# Mutating a minibinder against a DUF4188 domain-containing protein

The target is a DUF4188 domain-containing protein from the Terrabacteria group.

Target sequence: MGNQKMKGRYTTPGDRDVTVFVIGMKINKWRAVHKGLPVLIAMPPMIKELSINKELGCMGIQSYIQFPTTMMIQYWNSKEQLLAYAKAPKHLKAWRTFNKRTKGNDAVGIYHETYIVPKGAYESIYVNMPSLGLGKALGTEPVTKATGTANERMGRTAGK

Starting binder sequence: NDDDDDDKKKKKLTPIVLVGAGLANNILANASNGSKEKIDKAYEIAQKIMKILEDLVIDVLSQ

Modelled complex:
Amino acid sequence: MGNQKMKGRYTTPGDRDVTVFVIGMKINKWRAVHKGLPVLIAMPPMIKELSINKELGCMGIQSYIQFPTTMMIQYWNSKEQLLAYAKAPKHLKAWRTFNKRTKGNDAVGIYHETYIVPKGAYESIYVNMPSLGLGKALGTEPVTKATGTANERMGRTAGK
Amino acid sequence: NDDDDDDKKKKKLTPIVLVGAGLANNILANASNGSKEKIDKAYEIAQKIMKILEDLVIDVLSQ
């Protein structure tokens, strides 16, 4: 359980740039679970590393499954920190594991998306929700008269 | 009949492994902004789940 619900309407601060990294894995063949599991096993050490070592630049991690796909969203302080982590030993080890387990076959797929989002170009709303996703990464604040609509929430940082 | 039984075991195993591994990652990700103690405990739980899944896959593949 762990994450307590915020009763009422909440949003995130919008006063900083955010780099968003989405990564997912799909098991393409139901018989390929033995090729997919090692890739999944490589994830917890990386999640722990990013969670404990905040100076690496990852501000929050959200994980989801939609069978036969898993997905993780990472909220990074900067593109530079994300790209630097791509060269880190645990990440390289995970990538090598993926290559080894999928060499010459399409049993397991992986994808990622990277978004460089300037301040003022994003918004969020939480209604009776725990703080997850962007709210976990940036923290949350109550909605006010100045932040009641999506345009207002994005416009908070315009010209500032 | 060995091929048929093996296929049925693998077909049932895939959703269990994916959901179980997803749960392990969720537990750890949910703890990611907490204290080091919470993160360490979540990591321990995630690793136990992964070990169970690994043993299950090995058992299925060795039969």

All structures and binding outcomes here are computational estimates, and none has been measured.

## Around the target's Trp30 and Phe67

Design 1 puts K10Y and V17L into helix 1 of the starting binder, the initial template. Binder Lys10 lies against target Trp30, and binder Val17 against target Val33 and Leu37. The pair is predicted to bind worse and is dropped. The tyrosine still meets Trp30, but target Leu37 loses contact with binder positions 17 and 53. Leucine may fit this spot less well than the compact valine.

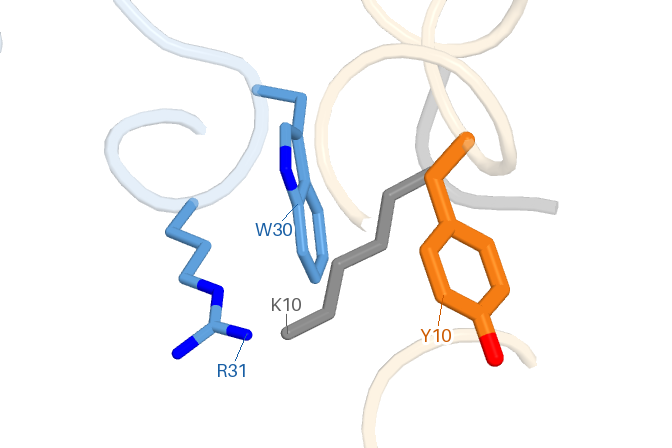
K10Y beside target Trp30 and Arg31, with the old side chain in gray, the new one in orange and target residues in blue. The close-ups each come from a single predicted structure, whose polar contacts are dashed; the text counts only contacts that most of the models share.

Design 2 combines T14V and L18I in helix 1 with L53F in helix 2. Binder Thr14 touches target Ile27, Val33 and Phe67 and hydrogen-bonds to the Trp30 backbone. Binder Leu18 meets target Phe67, Pro68 and Thr70, and binder Leu53 meets target Leu37. These mutations are expected to reduce affinity, so the template stands. Valine has no hydroxyl for the hydrogen bond, isoleucine trades Pro68 for Ile27, and phenylalanine finds no lasting partner. Any of these losses could contribute.

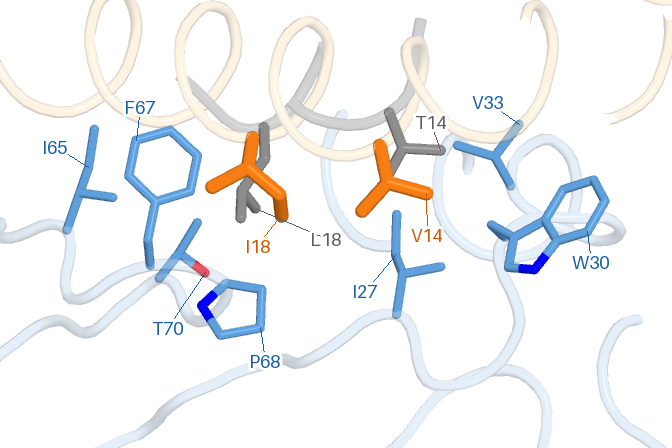
L18I and T14V among target Ile27, Trp30, Val33, Phe67, Pro68 and Thr70.

Design 3 carries D7I, D40R and M50I. In helix 1, binder Asp7 touches target Trp30 and forms a salt bridge with Arg31. In helix 2, binder Asp40 pairs with target Lys48, while binder Met50 rests on target Leu40, Ile41 and Pro44. Predicted binding is about the same, and the template is kept. Both salt bridges go, and position 50 leaves Leu40. New packing may compensate, as binder Arg40 reaches target Ile52 and binder Leu18 picks up target Leu40.

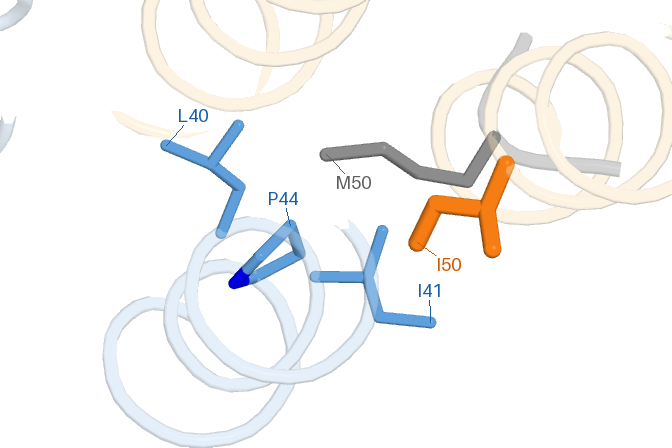
M50I next to target Leu40, Ile41 and Pro44.

Design 4 pairs K10Y with N30D, both in helix 1. Binder Lys10 contacts target Trp30, whereas binder Asn30 only grazes target Lys136. The combination is computed to be favorable and becomes the template. Binder Tyr10 spreads across target Trp30, Arg31 and Val33, while the aspartate stays peripheral. The broad ring is a plausible contributor, though neither mutation is tested alone. Because design 1 also contains K10Y, suspicion there falls more on V17L.

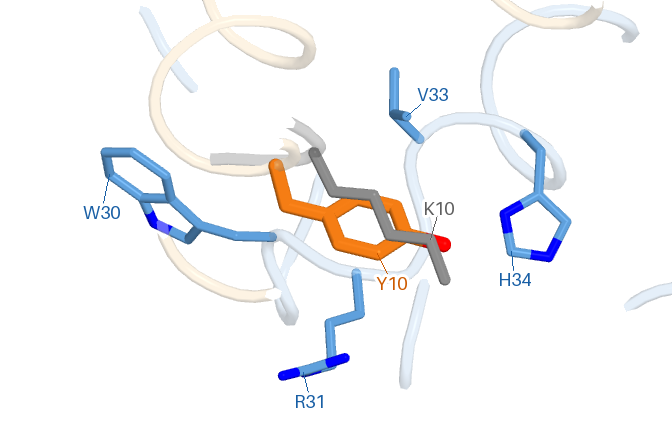
K10Y with target Trp30, Arg31, Val33 and His34.

Design 5 makes the single mutation P15K in helix 1, where the template's proline touches target Trp30 and Phe67. It is predicted to bind better and is carried forward. The lysine retains Phe67, and binder Lys11, Thr14 and Leu18 gain contact with target Phe67, Ile27 and Leu40, respectively, although some other contacts lapse. Proline cannot donate a helical backbone hydrogen bond, so replacing it probably lets this stretch settle more comfortably against the target.

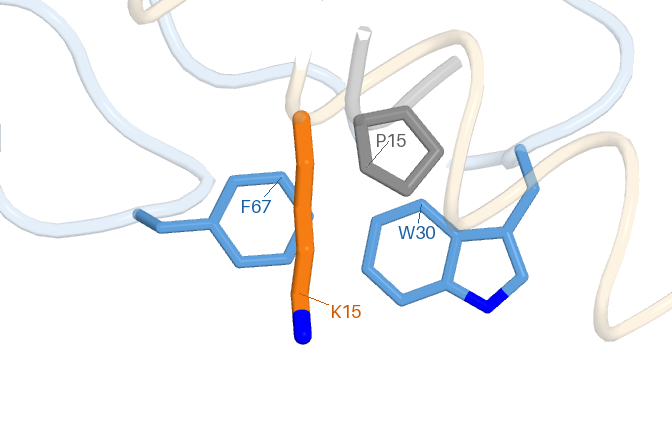
P15K near target Trp30 and Phe67.

## The binder's connecting loop and the helices on either side

Design 6 introduces D6V and L28F toward opposite ends of helix 1. Binder Asp6 forms a salt bridge with target Arg31, and binder Leu28 sits against target Pro44 and Ile47. The pair is expected to reduce affinity sharply and is discarded. Valine still touches Arg31 and phenylalanine adds target Lys48, but binder Asn25 leaves Ile47 and binder Ser32 loses its backbone hydrogen bond to target Lys54. The ring may be too bulky here, displacing the end of the helix.

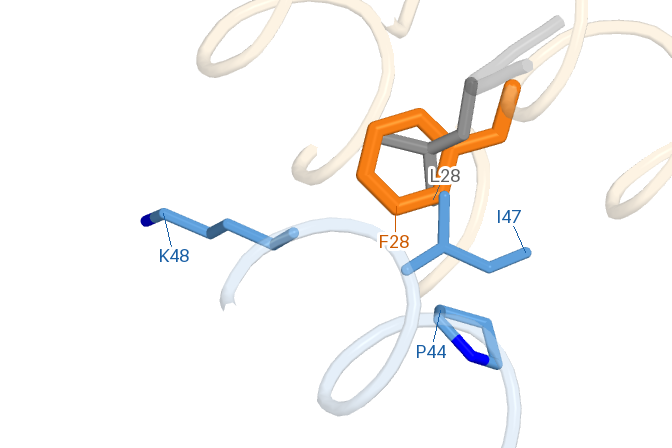
L28F against target Pro44, Ile47 and Lys48.

Design 7 tests K11A and N33Q. Binder Lys11, in helix 1, spans target Trp30 and Phe67, while Asn33 in the binder's loop hydrogen-bonds to target Lys54 and the Lys136 backbone. The result is computed to be unfavorable, leaving the template in place. Alanine reaches only Trp30. Glutamine keeps Lys136 but exchanges Lys54 for the backbone of target Met59. Either the shortened side chain or the rearranged loop bonds could be responsible.

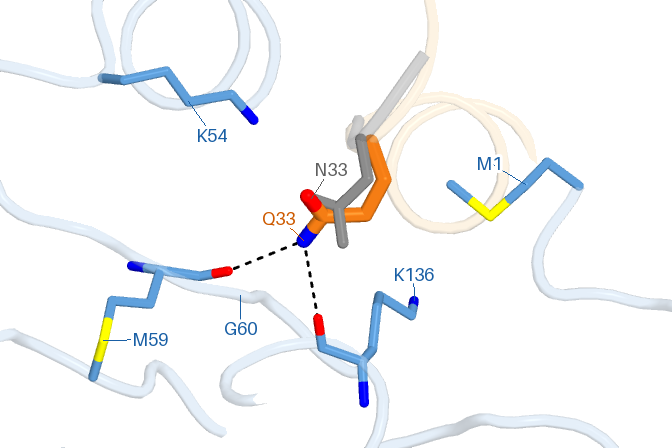
N33Q with target Lys54, Met59, Gly60 and Lys136.

In design 8, Y10F and K11L alter neighbors in helix 1. The tyrosine touches target Trp30 and Arg31, and the lysine touches target Trp30 and Phe67. Expected affinity hardly moves, and neither mutation is adopted. Both replacements keep the same partners, which suggests that the ring at binder position 10 and the hydrocarbon reach at 11 matter more than the hydroxyl or the charge.

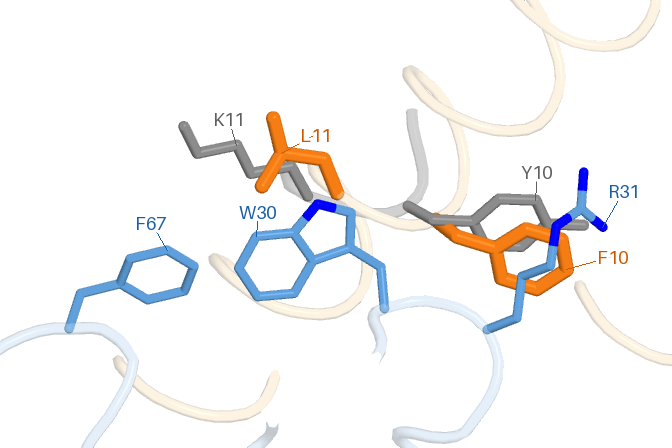
Y10F and K11L beside target Trp30, Arg31 and Phe67.

Design 9 brings in N33Y, Y43W and A46W. Binder Asn33 bonds to target Lys54 and Lys136. In helix 2, binder Tyr43 covers target Pro44, Pro45 and Lys48, and binder Ala46 just brushes Pro44. This design is predicted to bind far worse and is set aside. The new tyrosine contacts a broad target patch including Leu50, Ser51 and Cys58 through Ile61, and binder Trp46 meets target Ile41 and Pro44. However, binder Trp43 misses Pro44, and binder Ser32 again loses its bond to Lys54. Enlarging all three side chains may force the binder out of its earlier fit despite the added contacts.

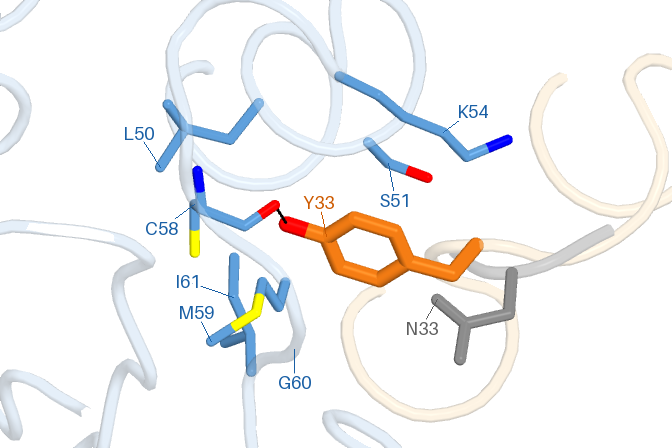
N33Y among target Leu50, Ser51, Lys54 and Cys58 through Ile61.

Design 10 applies K36Q and E54K to helix 2, where binder Lys36 leans on target Ile52 and binder Glu54 on target Leu37 and Ile41. The pair is computed to be roughly neutral, so the template stays. Glutamine preserves the Ile52 contact, and the new lysine keeps only Leu37. Neither original residue forms a salt bridge with the target, which may explain why their charges can change.

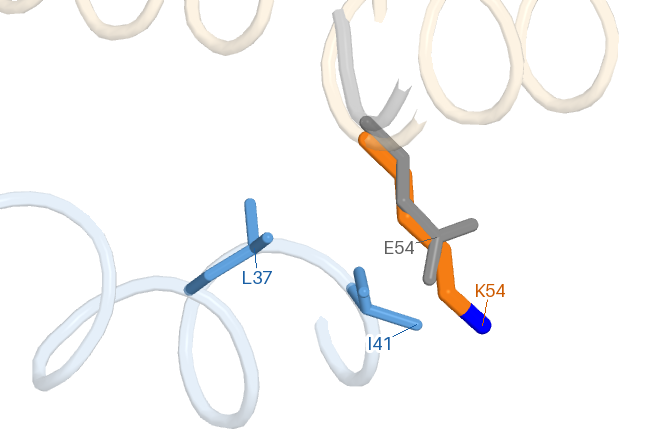
E54K alongside target Leu37 and Ile41.

Design 11 consists of V19K and Y43H. Binder Val19, in helix 1, scarcely reaches target Ile65, while binder Tyr43 lies over target Pro44, Pro45 and Lys48. No clear change in binding is predicted, and the mutations are not retained. The lysine has no stable target contact. Histidine gives up Pro45 but holds Pro44 and Lys48, so a smaller ring appears sufficient.

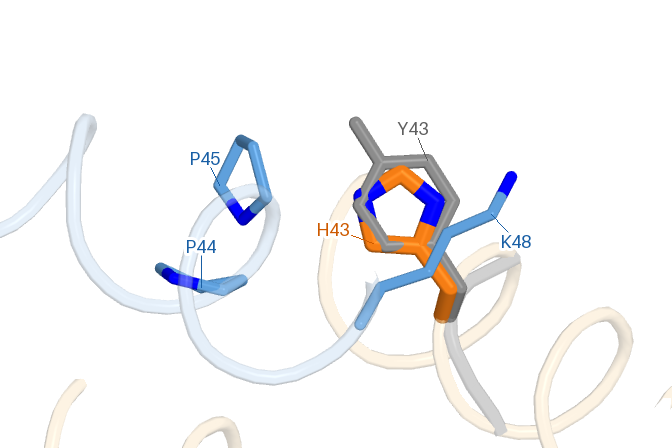
Y43H over target Pro44, Pro45 and Lys48.

## The ends of the interface

Design 12 places D6I and L61R near the binder's termini. Binder Asp6 pairs with target Arg31, and binder Leu61 touches target His34. Together the mutations are expected to enhance affinity, and both enter the template. Isoleucine lies against Arg31, which now forms salt bridges with binder Asp3 and Asp7. The new arginine keeps the His34 packing and adds a hydrogen bond to it. Either terminus may be better anchored, and the two effects cannot be separated.

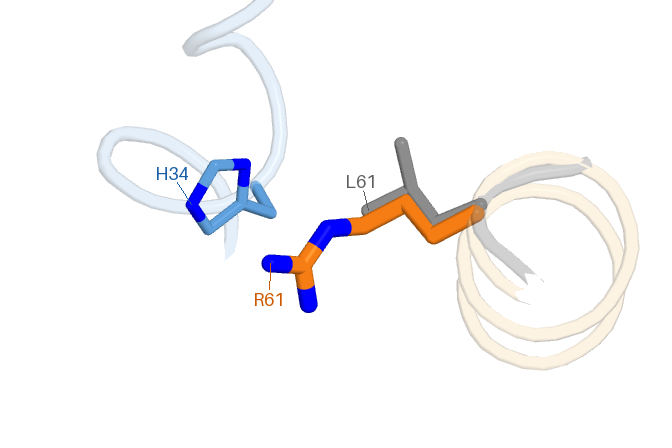
L61R beside target His34.

Design 13 changes helix 2 with K36W and Y43E. Binder Lys36 contacts target Ile52, and binder Tyr43 contacts target Pro44, Pro45 and Lys48. The pair is computed to be strongly unfavorable and is dropped. Tryptophan stays on Ile52, while glutamate gains a salt bridge to Lys48 but leaves both prolines. Histidine at position 43 keeps Pro44, whereas tryptophan and glutamate lose it, so that packing may matter more than charge pairing. Each of these variants comes with other mutations, however.

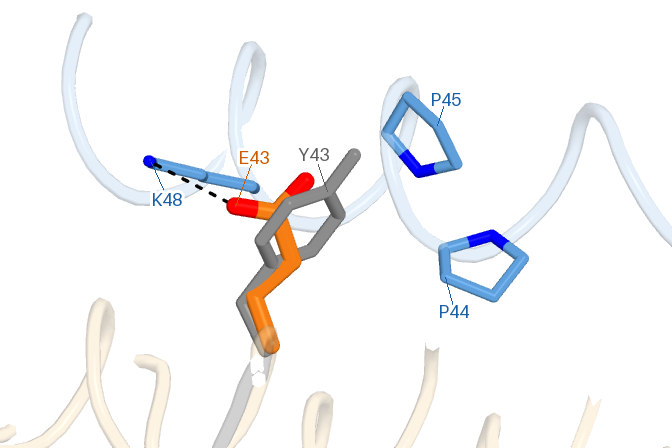
Y43E with target Pro44, Pro45 and Lys48.

## The target's hydrophobic face from Leu37 to Ile47 and the adjoining strands

Design 14 makes only N25F, at a helix 1 asparagine that touches target Ile47. It is predicted to bind about as well as the template, which is kept. The ring reaches target Leu40, Met43, Pro44, Ile47, Ser63 and Met72, while binder Leu18 and Asn33 lose packing with target Ile27 and Lys136, respectively. The contacts do not clearly explain why so much new hydrophobic packing yields no gain.

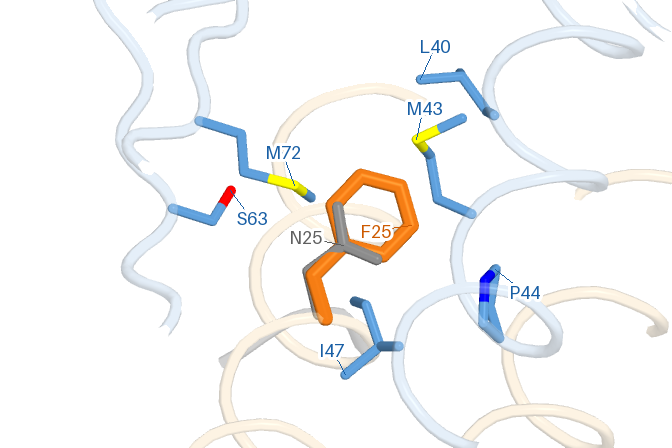
N25F among target Leu40, Met43, Pro44, Ile47, Ser63 and Met72.

Design 15 joins N25Y to R61M. Binder Asn25 meets target Ile47, and binder Arg61 both touches and hydrogen-bonds to target His34. Computed affinity stays level, and the template is unchanged. Tyrosine covers the same patch as phenylalanine and bonds to the backbone of target Leu40. Methionine remains on His34 without a hydrogen bond. The effects may cancel, or both may be small.

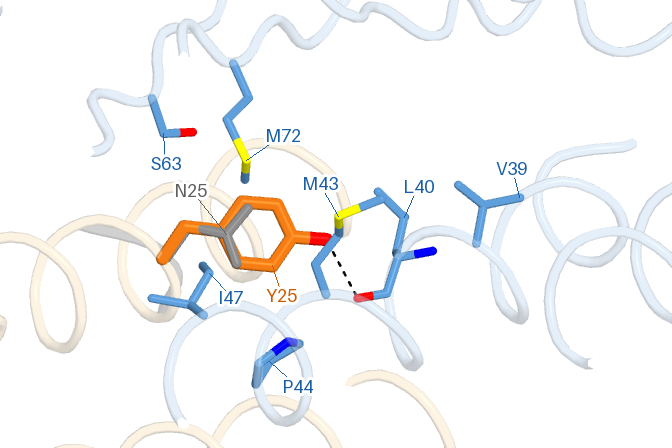
N25Y near target Leu40, Met43, Pro44, Ile47, Ser63 and Met72.

Design 16 tests L23E at a helix 1 position with no persistent target contact. The mutation is expected to leave affinity much as it is and is not adopted. Glutamate likewise finds no partner, which probably explains the tolerance. Hydrogen bonds appear from binder Asn25 to target Ser63 and from binder Asn26 to target Gln62 and Ser63, without a predicted benefit.

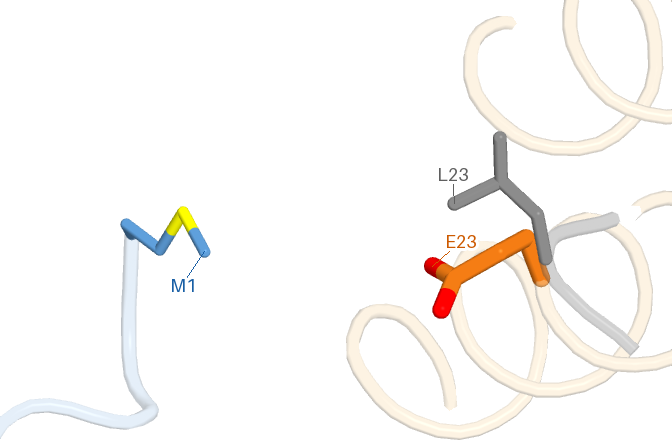
L23E shown with target Met1.

Design 17 makes A46V and V57A in helix 2. In the current template, binder Ala46 touches target Pro44, and binder Val57 rests on target His34 and Leu37. Much worse binding is predicted, so both are rejected. The new valine still meets Pro44, but alanine at 57 leaves His34 and only skims Leu37. Binder Met50 also loses target Leu40, and binder Asp3 loses target Arg31. A gap at 57, crowding at 46, or both could shift the helices.

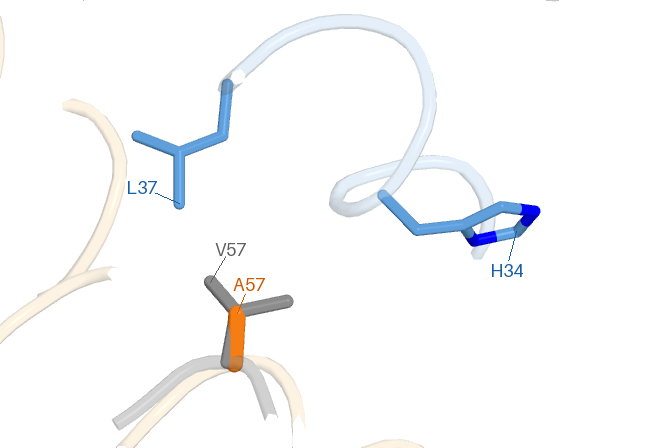
V57A next to target His34 and Leu37.

Design 18 combines N25R, K36Q and K41E. Binder Asn25 and Lys36 touch target Ile47 and Ile52, respectively, while binder Lys41 in helix 2 has no regular target partner. The set is computed to make little difference and is not kept. Arginine lies along target Met43 and Ile47 and hydrogen-bonds to target Ser63 and Thr70. Contacts at the other two positions are unchanged. Position 25 seems to accept varied large side chains without much reward.

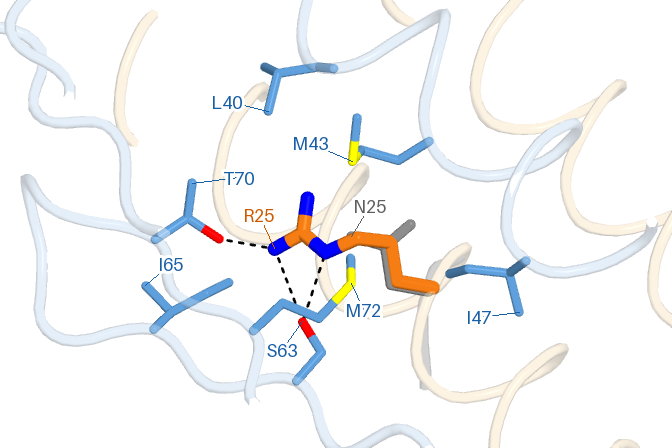
N25R with target Met43, Ile47, Ser63 and Thr70.

Design 19 carries N25F, A29I and D59Y. Binder Asn25 touches target Ile47, and binder Ala29, a helical turn along, hydrogen-bonds through its backbone to target Lys136. Binder Asp59 in helix 2 makes no sustained target contact. The design is predicted to bind better and becomes the template. Phenylalanine covers much the same patch as before. Isoleucine keeps the backbone bond and adds packing against target Ile47, Ile61, Gln62 and Ser63, while the tyrosine stays off the interface. Since N25F alone is neutral, filling the space at 29 is a likely contributor, perhaps in concert with the ring, although an indirect effect of D59Y is not excluded.

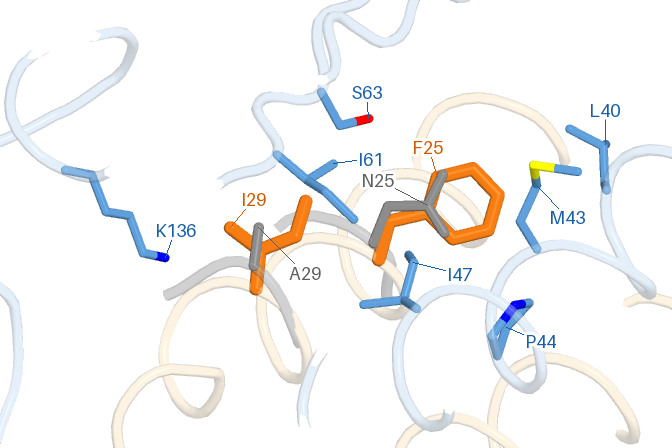
N25F and A29I among target Leu40, Met43, Pro44, Ile47, Ile61, Ser63 and Lys136.

## The whole interface

Design 19 is the best overall, carrying D6I, K10Y, P15K, N25F, A29I, N30D, D59Y and L61R. It is predicted to bind far better than the starting binder, and its interface is modelled with confidence.

Final binder sequence: NDDDDIDKKYKKLTKIVLVGAGLAFNILIDASNGSKEKIDKAYEIAQKIMKILEDLVIYVRSQ

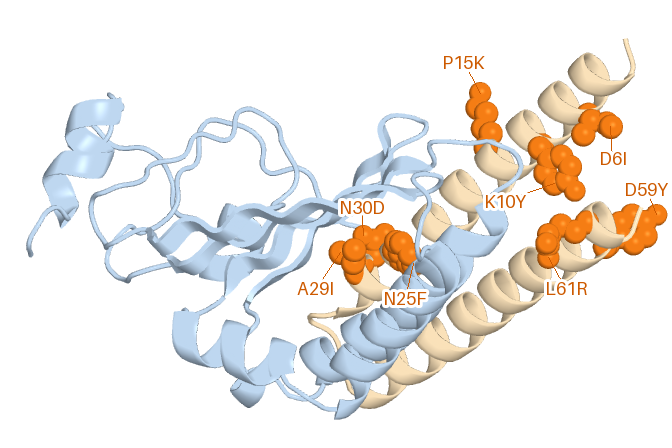
The final complex, with the target in pale blue, the binder in pale orange and side chains that differ from the start as orange spheres.

Around target Trp30, Arg31 and Phe67, the predictions favor a binder with an aromatic ring at 10, a side chain longer than alanine at 11, and lysine in place of proline at 15, the only gain traced to a single mutation. They also support keeping binder Thr14 for its hydrogen bond, Val17 and Leu18 for packing, and acidic residues at 3 and 7 around Ile6 to meet target Arg31.

Near target Ile47, the favored binder combination is Phe25, Leu28 and Ile29, with position 25 fairly permissive and Ser32 and Asn33 bonding to target Lys54. Along helix 2, the predictions favor a tyrosine or histidine ring at 43 over target Pro44, a small residue at 46, and valine at 57 against target His34 and Leu37. Arginine or methionine serves at 61.

The changes to avoid, all judged from combined mutations, are extra bulk at binder positions 17, 28, 33 and 46, alanine at 11 or 57, and replacements at 43 that abandon target Pro44. Added contacts or a new salt bridge do not by themselves improve predicted binding, especially when established packing is lost.